# Meeting a Mixed Surface: Charge and Grease on a Lectin Domain

The target is a ricin B lectin domain-containing protein from leotiomyceta, and the binder is a 65-residue minibinder. The chemical problem was a surface that asked for several things at once. Target residues F134, M135 and M94 offered greasy surface, with Y146 and L151 nearby. Between and around them sat charge: the acids D131 and D158, and the base R136. A binder had to cover the grease without stranding the charges.

Everything that follows is computed, not measured: a model predicted the structures, and the binding outcomes come from scoring those predicted interfaces. Whether any of these designs binds in reality is unknown.

Target sequence: MFASTFLLVALVTLGLAQNDTDTSKIRRVYLTSNVNTKFVVTAGGTTAGSSLVVQTLSEKPEQQWLLQDGASTLQLADTTLCIDGGAQSNWKDMGTLSLAECEEGKEAQQWTVMEDGRIALTASNPQQCLDLVFMRAVENNAVGLYSCAGLGNTGAADKGINWPIVDVEAP

Starting binder sequence: QLTDEELAEIFLELFERFVDLVEQGSSKESLAEVFAEMKAVLSAIPEPDVDIQRMYREAEIVINQ

Predicted starting complex, target first:
Amino acid sequence: MFASTFLLVALVTLGLAQNDTDTSKIRRVYLTSNVNTKFVVTAGGTTAGSSLVVQTLSEKPEQQWLLQDGASTLQLADTTLCIDGGAQSNWKDMGTLSLAECEEGKEAQQWTVMEDGRIALTASNPQQCLDLVFMRAVENNAVGLYSCAGLGNTGAADKGINWPIVDVEAP
Amino acid sequence: QLTDEELAEIFLELFERFVDLVEQGSSKESLAEVFAEMKAVLSAIPEPDVDIQRMYREAEIVINQ
Repeated sequence: MFASTFLLVALVTLGLAQNDTDTSKIRRVYLTSNVNTKFVVTAGGTTAGSSLVVQTLSEKPEQQWLLQDGASTLQLADTTLCIDGGAQSNWKDMGTLSLAECEEGKEAQQWTVMEDGRIALTASNPQQCLDLVFMRAVENNAVGLYSCAGLGNTGAADKGINWPIVDVEAP
Repeated sequence: QLTDEELAEIFLELFERFVDLVEQGSSKESLAEVFAEMKAVLSAIPEPDVDIQRMYREAEIVINQ
């Protein structure tokens, strides 16, 4: 919504677009694992509280995410659910992730989609990245958090925190 | 005498067992026994792959809660 405006302002106008989201930048994607690119981030279910896992790419809706480069939420396509990092005490190596209703401004749902393949939880310090838990690319293996520095300060070269993005082709 | 490649394979088998025990909700004592074997095998590899080191670090996190 927006508006607030022909009232007082009312002077006004429709003042608009305080929402800076340019939907032309929203991508519908698969998040592939650099450990094994046949595996993609998959919602464990389509309700709030559902876990995040990897599964082999099957193009099903549970594998399709809406995001933009840079500052972004990670929203399950065709839903109102976003990947959520939980409380700050969870923002650590092997922290768990779940789906939750998307909430504007919620720090646990604000990510930075980096050009180098890392996807960071923006407010975390030390910075935490989307990660393939245990480095295991097998069906239903958990997706969680791990330091964006990577083991041994390898950064984006740490395959567990690196997610080559593949655009979903339009129907 | 085991080669580095053979030690890495043993580590991976122990790690899969460790993860299986975690998923089964096994006792800390059972996890600790497998973790100790993982630690011994890893220490015998002079320059282990980063992936193996990361698996070990995460197993260590699980053990220490």

The starting binder met the target with helix 1 and helix 3. Each trial altered one or two binder residues in the best design so far, and a variant replaced that design only if it was predicted to bind better.

## Helix 3, beside D131 and F134

Trial 1 made the changes E58Q + A59S. In the binder, E58 lay against the target's M94 and F134 and hydrogen-bonded to the backbone of F134, but its negative charge sat close to another negative charge, D131. A59 only brushed F134. What would you expect?

A binder given E58Q + A59S will likely bind the target better, so this variant became the best design so far. Q58 kept its earlier contacts, added Y146, and now hydrogen-bonded to D131. The likely reason is that a neutral amide relieved the repulsion between two acids. S59 touched no more than A59 had, though the pair was never separated, so the credit stays shared.

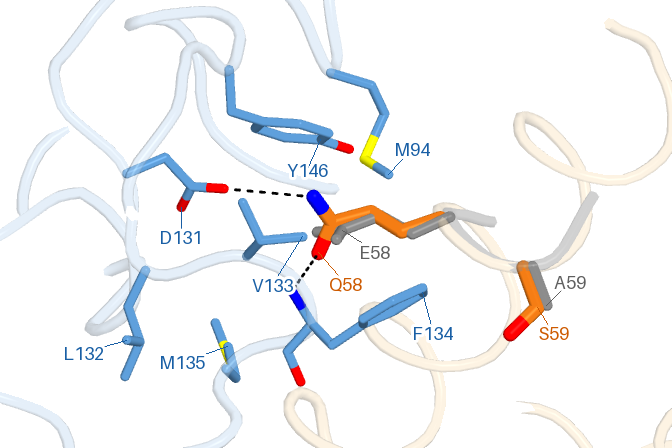
Close-up of E58Q + A59S, with the old side chains in gray, the new ones in orange, and target residues M94, D131, L132, V133, F134, M135 and Y146 in blue. Each close-up shows one of several predicted models, with close polar atoms joined by dashes; the text follows the consensus of the predictions, so the two can differ.

Trial 2 returned to the neighboring position with S59M. The serine merely grazed F134.

The modeled complex suggested that S59M, versus the best design so far, does not change binding to the target, and the serine stayed. M59 did rest against F134, as a longer, greasier side chain can. That extra contact apparently bought nothing that the prediction could register.

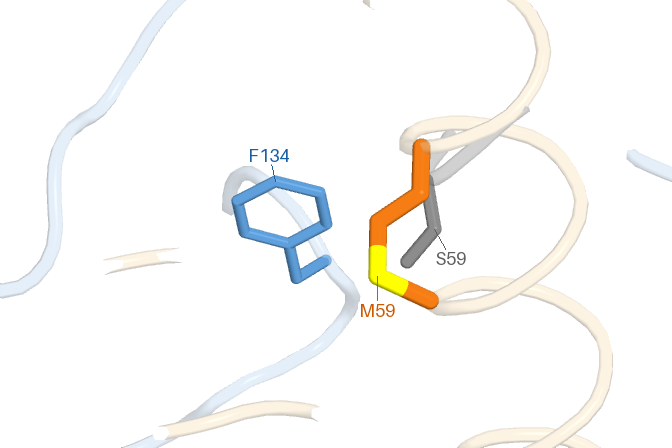
Close-up of S59M beside target residue F134.

## Helix 1 and helix 3, around F134

Trial 3 moved to helix 1 with F15W + E23Q. F15 lay against the target's F134 and R136, while E23 had no steady contact with the target.

Predicted binding strength for the F15W + E23Q variant seemed far lower than for the best design so far, which was kept. W15 still covered F134 and R136, but the neighboring E16 lost its salt bridge with R136. Perhaps the bulkier ring disturbed that charge pairing. With two changes made together, this remains a suspicion.

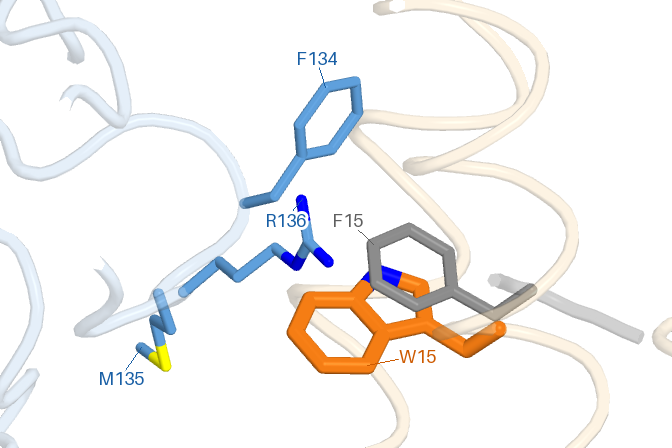
Close-up of F15W with target residues F134, M135 and R136.

Trial 4 tested V62M on helix 3. In the best design so far, V62 made only light contact with the target's M94 and F134.

The V62M variant's predicted binding to the target paralleled that of the best design so far, and V62 was retained. M62 settled more firmly against F134. Swapping one greasy side chain for another probably changed too little of the chemistry to matter.

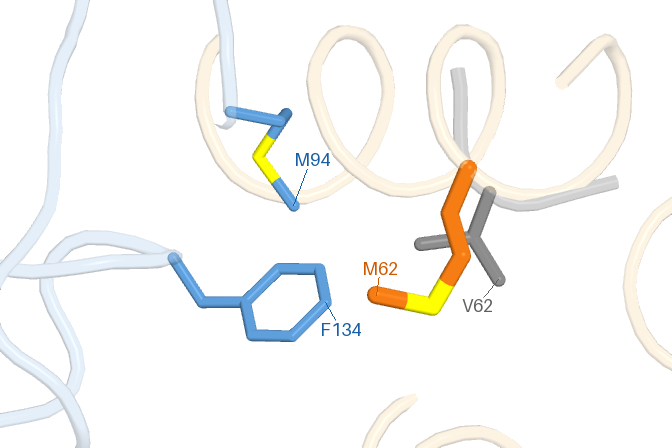
Close-up of V62M with target residues M94 and F134.

Trial 5 made the change M55K, also on helix 3. M55 lay against the target's F134, grease on grease, so here a charged side chain was replacing a hydrophobic one at a hydrophobic contact.

If the binder is given M55K, it will likely bind the target far better. The variant became the best design so far. K55 still lay along F134, and its side chain also hydrogen-bonded to the backbone of F134 and M135. Those polar partners, which methionine had left unused, are the likely reason. Nearby, Q53 gained contact with L151, while D51 loosened from M135.

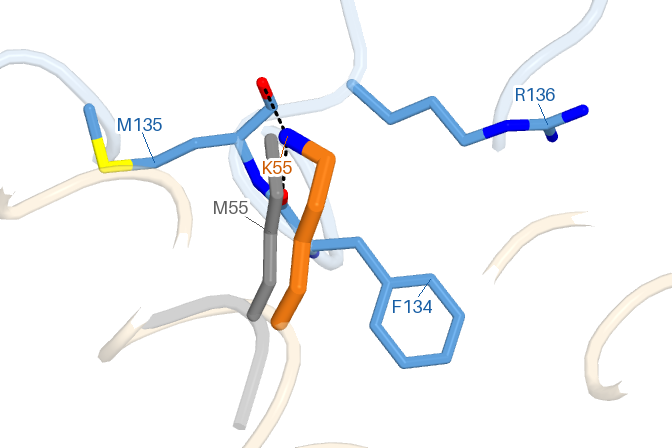
Close-up of M55K with target residues F134, M135 and R136.

Trial 6 went back to helix 1 with E23M. E23 was within reach of the target's R136, but only lightly.

The modeled complex suggested that E23M, versus the best design so far, does not change binding to the target. E23 stayed in place. M23 made no steady contact. Although E23 had the right charge for R136, its hold was so slight that there was probably little to lose.

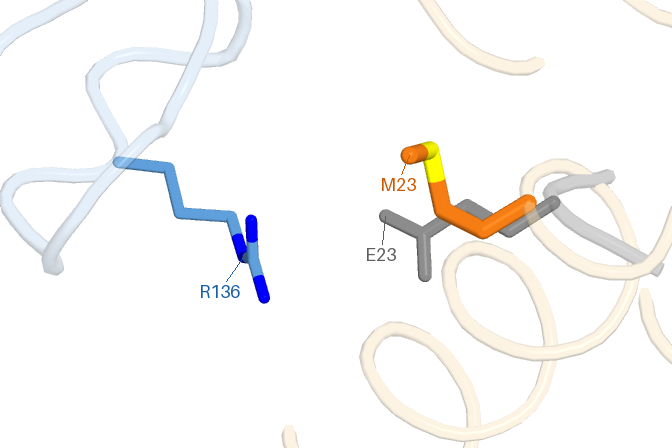
Close-up of E23M with target residue R136.

## Helix 2, then V19 and R54

Trial 7 made two changes on helix 2, E37K + L42I. Neither E37 nor L42 had a steady contact with the target.

Predicted binding strength for the E37K + L42I variant seemed level with that of the best design so far, which was carried on unchanged. K37 and I42 made no steady contact either. Distance from the target is the simplest explanation.

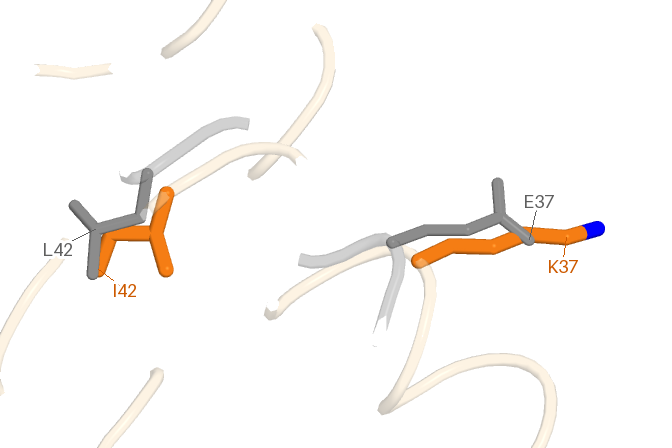
Close-up of E37K + L42I, with no target residue close enough to be drawn.

Trial 8 combined V19G on helix 1 with R57K on helix 3. V19 lightly touched the target's F134 and R136, and R57 did much the same with Y146 and L151.

The V19G + R57K variant's predicted binding fell far short of the best design so far, and neither change was kept. G19 lost its target contact, while K57 kept the light touches of R57. The contacts given up look too small to explain so large a drop. Glycine is also known to make helices more flexible, which may have contributed, but this trial could not separate the two changes.

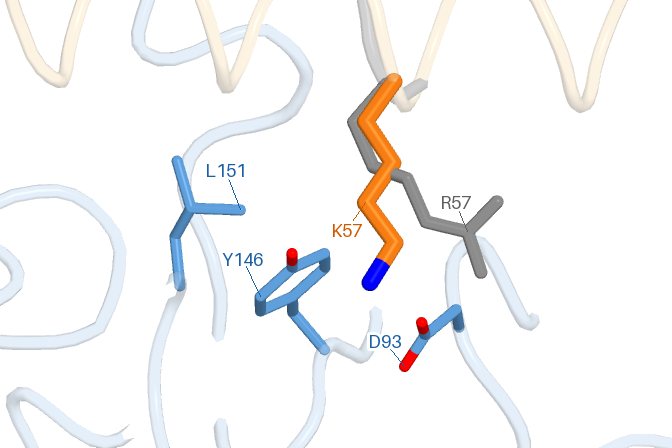
Close-up of R57K with target residues D93, Y146 and L151.

Trial 9 paired V19G with a different partner, R54K. R54 on helix 3 was a busy residue: it formed salt bridges with the target's D131 and D158 and lay against M135 and Y146.

If the binder is given V19G + R54K, it will likely bind the target far worse, so the best design so far stood. Yet K54 kept both salt bridges and also reached L151. G19 again touched nothing. The contacts at position 54 gave no sign of trouble, which drew suspicion toward the glycine.

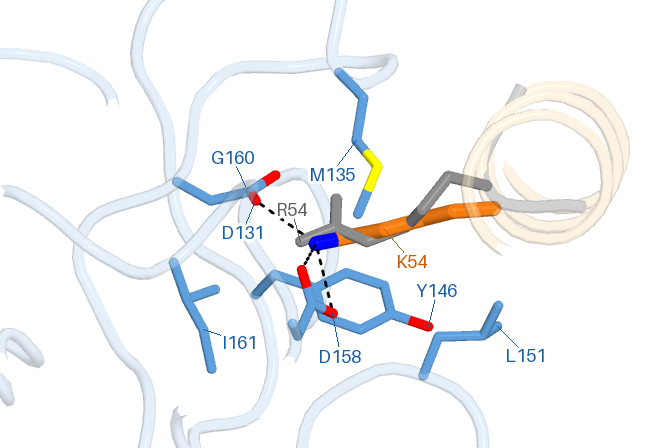
Close-up of R54K, from the variant that also carried V19G, with target residues D131, M135, Y146, L151, D158, G160 and I161.

Trial 10 made R54K alone, starting from the same arginine and the same two salt bridges. It was the control that the previous trial lacked.

The modeled complex suggested that R54K by itself, versus the best design so far, does not change binding to the target. R54 was kept. K54 held D131 and D158 just as before, probably because lysine carries the same positive charge. Set beside trial 9, this result points to V19G as the likely source of that variant's predicted loss.

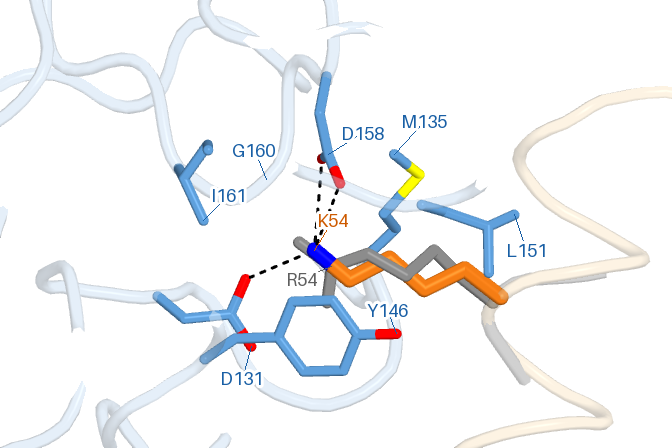
Close-up of R54K made alone, with target residues D131, M135, Y146, L151, D158, G160 and I161.

## F134 and R136, and the acids beyond

Trial 11 made D51P + K55L on helix 3. D51 lightly touched the target's F134 and M135, and K55 lay on F134 while hydrogen-bonding to the backbone of F134 and M135.

Predicted binding strength for the D51P + K55L variant seemed far lower than for the best design so far, which remained in place. L55 still covered F134, but its side chain cannot hydrogen-bond, and both of those bonds were gone. Proline often disrupts helices, so P51 may share the blame.

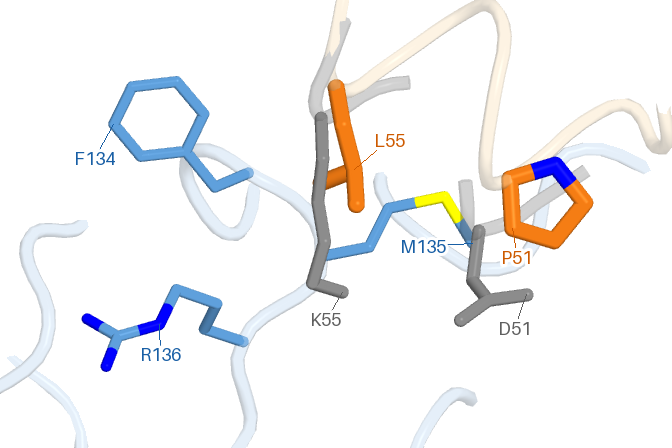
Close-up of D51P + K55L with target residues F134, M135 and R136.

Trial 12 put F15Y on helix 1, adding a single hydroxyl to the ring that lay against the target's F134 and R136.

The F15Y variant's predicted binding badly underperformed the best design so far, so F15 stayed. Y15 covered the same two residues, and E23 even gained a salt bridge with R136, while K55 came away from F134 and Q53 from L151. Those losses may matter, but the contacts do not clearly explain the size of the drop.

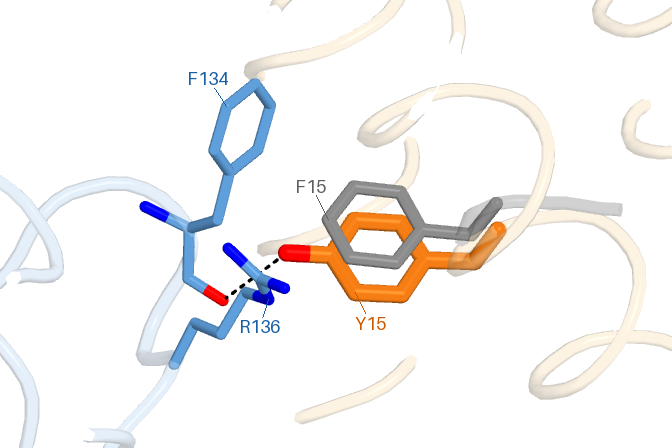
Close-up of F15Y with target residues F134 and R136.

Trial 13 combined F15N with R54H. F15 was the aromatic contact with the target's F134 and R136, and R54 the double salt bridge to D131 and D158.

If the binder is given F15N + R54H, it will likely bind the target worse, and the best design so far was unchanged. N15 hardly reached F134. H54 kept a hydrogen bond to D158 but lost the salt bridges. A small polar residue covers grease poorly, and histidine is a weaker source of positive charge; either could have contributed.

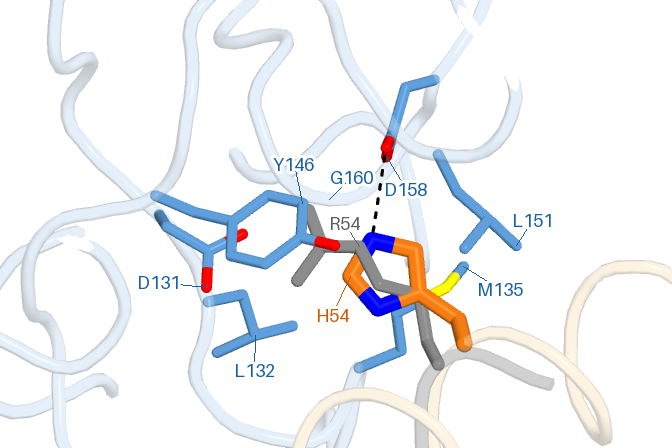
Close-up of R54H with target residues D131, L132, M135, Y146, L151, D158 and G160.

Trial 14 made Q58Y on helix 3. Q58 touched the target's M94, F134 and Y146, and hydrogen-bonded to D131 and to the backbone of F134.

The modeled complex suggested that Q58Y, versus the best design so far, greatly loosens binding to the target, so Q58 remained. Y58 kept a hydrogen bond to D131, but its backbone partner shifted from F134 to L132, and K55 lost its contact with F134. The larger aromatic ring was probably a poor fit for a place that glutamine had filled.

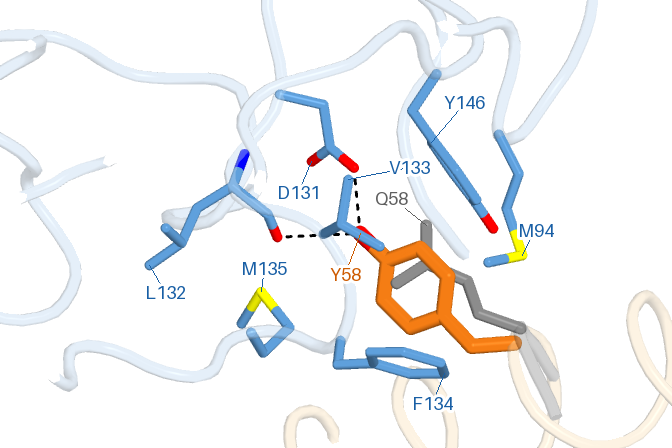
Close-up of Q58Y with target residues M94, D131, L132, V133, F134, M135 and Y146.

Trial 15 tested E16Y on helix 1, where E16 formed a salt bridge with the target's R136.

Predicted binding strength for the E16Y variant seemed lower than for the best design so far, and E16 was kept. Y16 made no steady contact. E23 picked up a salt bridge with R136, but evidently not enough to compensate. Losing the negative charge at position 16 is the likely reason.

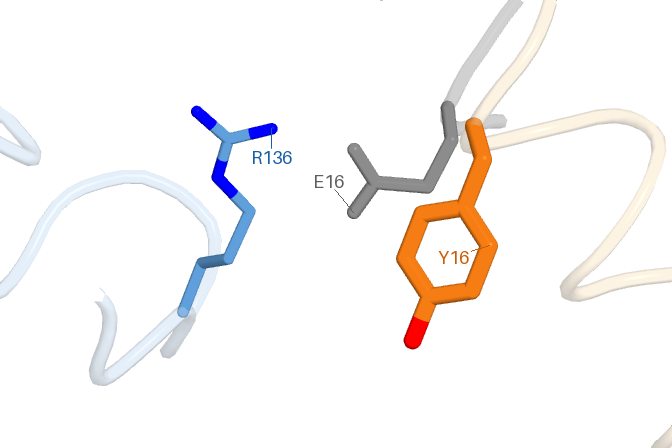
Close-up of E16Y with target residue R136.

Trial 16 made V19S + R54D. V19 lightly touched the target's F134 and R136, and R54 bridged D131 and D158.

The V19S + R54D variant's predicted binding fell far below that of the best design so far, which carried on. The model could not place this variant reliably, so its new contacts cannot be read. Charge still offers a plausible reason: D54 would set a third acid near two others. The share due to V19S is unknown.

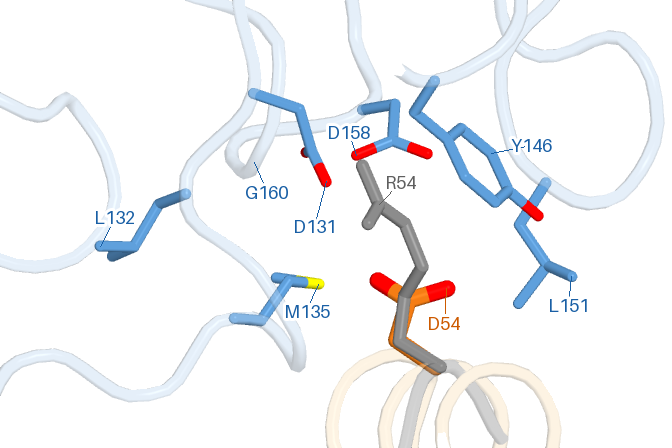
Close-up of R54D, with the variant laid onto the earlier design's pose, and target residues D131, L132, M135, Y146, L151, D158 and G160.

Trial 17 made K55F on helix 3. K55 combined contact with the target's F134 and side-chain hydrogen bonds to the backbone of F134 and M135.

If the binder is given K55F, it will likely bind the target far worse, so K55 was retained. F55 lay against both F134 and M135, gaining greasy contact, but it could make no side-chain hydrogen bonds. Their loss is the likely reason.

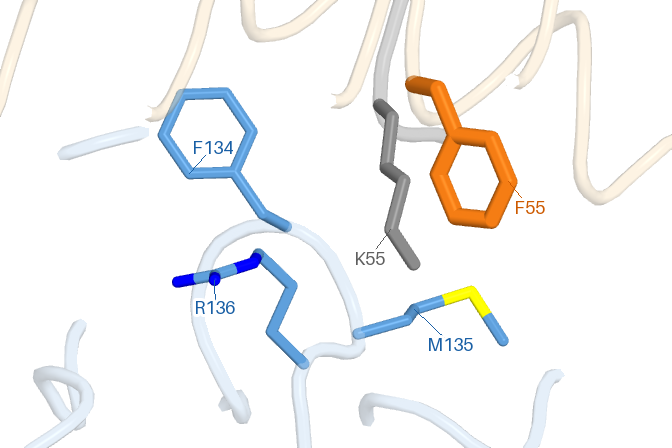
Close-up of K55F with target residues F134, M135 and R136.

The overall best was therefore the design reached in trial 5, carrying E58Q + A59S + M55K. It was predicted to bind far better than the starting design.

Final binder sequence: QLTDEELAEIFLELFERFVDLVEQGSSKESLAEVFAEMKAVLSAIPEPDVDIQRKYRQSEIVINQ

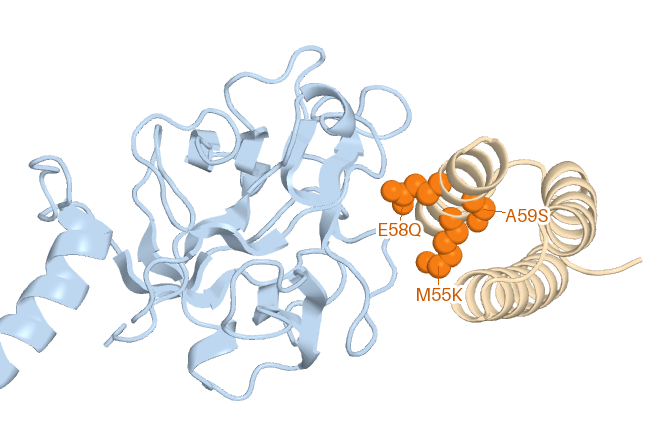
The whole final complex, with the target in pale blue, the binder in pale orange, and the side chains that differ from the start shown as orange spheres.

## What this target wants from a binder

The predictions favor a binder that answers charge with charge and covers grease without giving up hydrogen bonds. On helix 1, position 15 favors phenylalanine against F134 and R136. Tyrosine alone was predicted to be much worse, and tryptophan and asparagine fared badly in combinations. Position 16 favors an acid for R136. Position 19 favors valine over glycine; serine there was never tested alone.

On helix 3, position 54 wants a positive side chain for D131 and D158, and arginine and lysine looked equivalent. Aspartate and histidine appeared only in losing pairs, so their cautions are softer. Position 55 favors lysine, which can lie along F134 and still hydrogen-bond to the backbone. Methionine and phenylalanine could not do both, and leucine fared badly alongside D51P. Position 58 favors glutamine: tyrosine was predicted to be much worse, and glutamate, beside D131, was outdone by a variant that also changed position 59.

I61, against D93 and M94, was never varied, so its importance is untested. Positions 23, 59 and 62 tolerated methionine, which suggests that they offer less leverage. The main thing to avoid is judging a change by greasy contact alone: at position 55, more of it came with a much weaker predicted interface.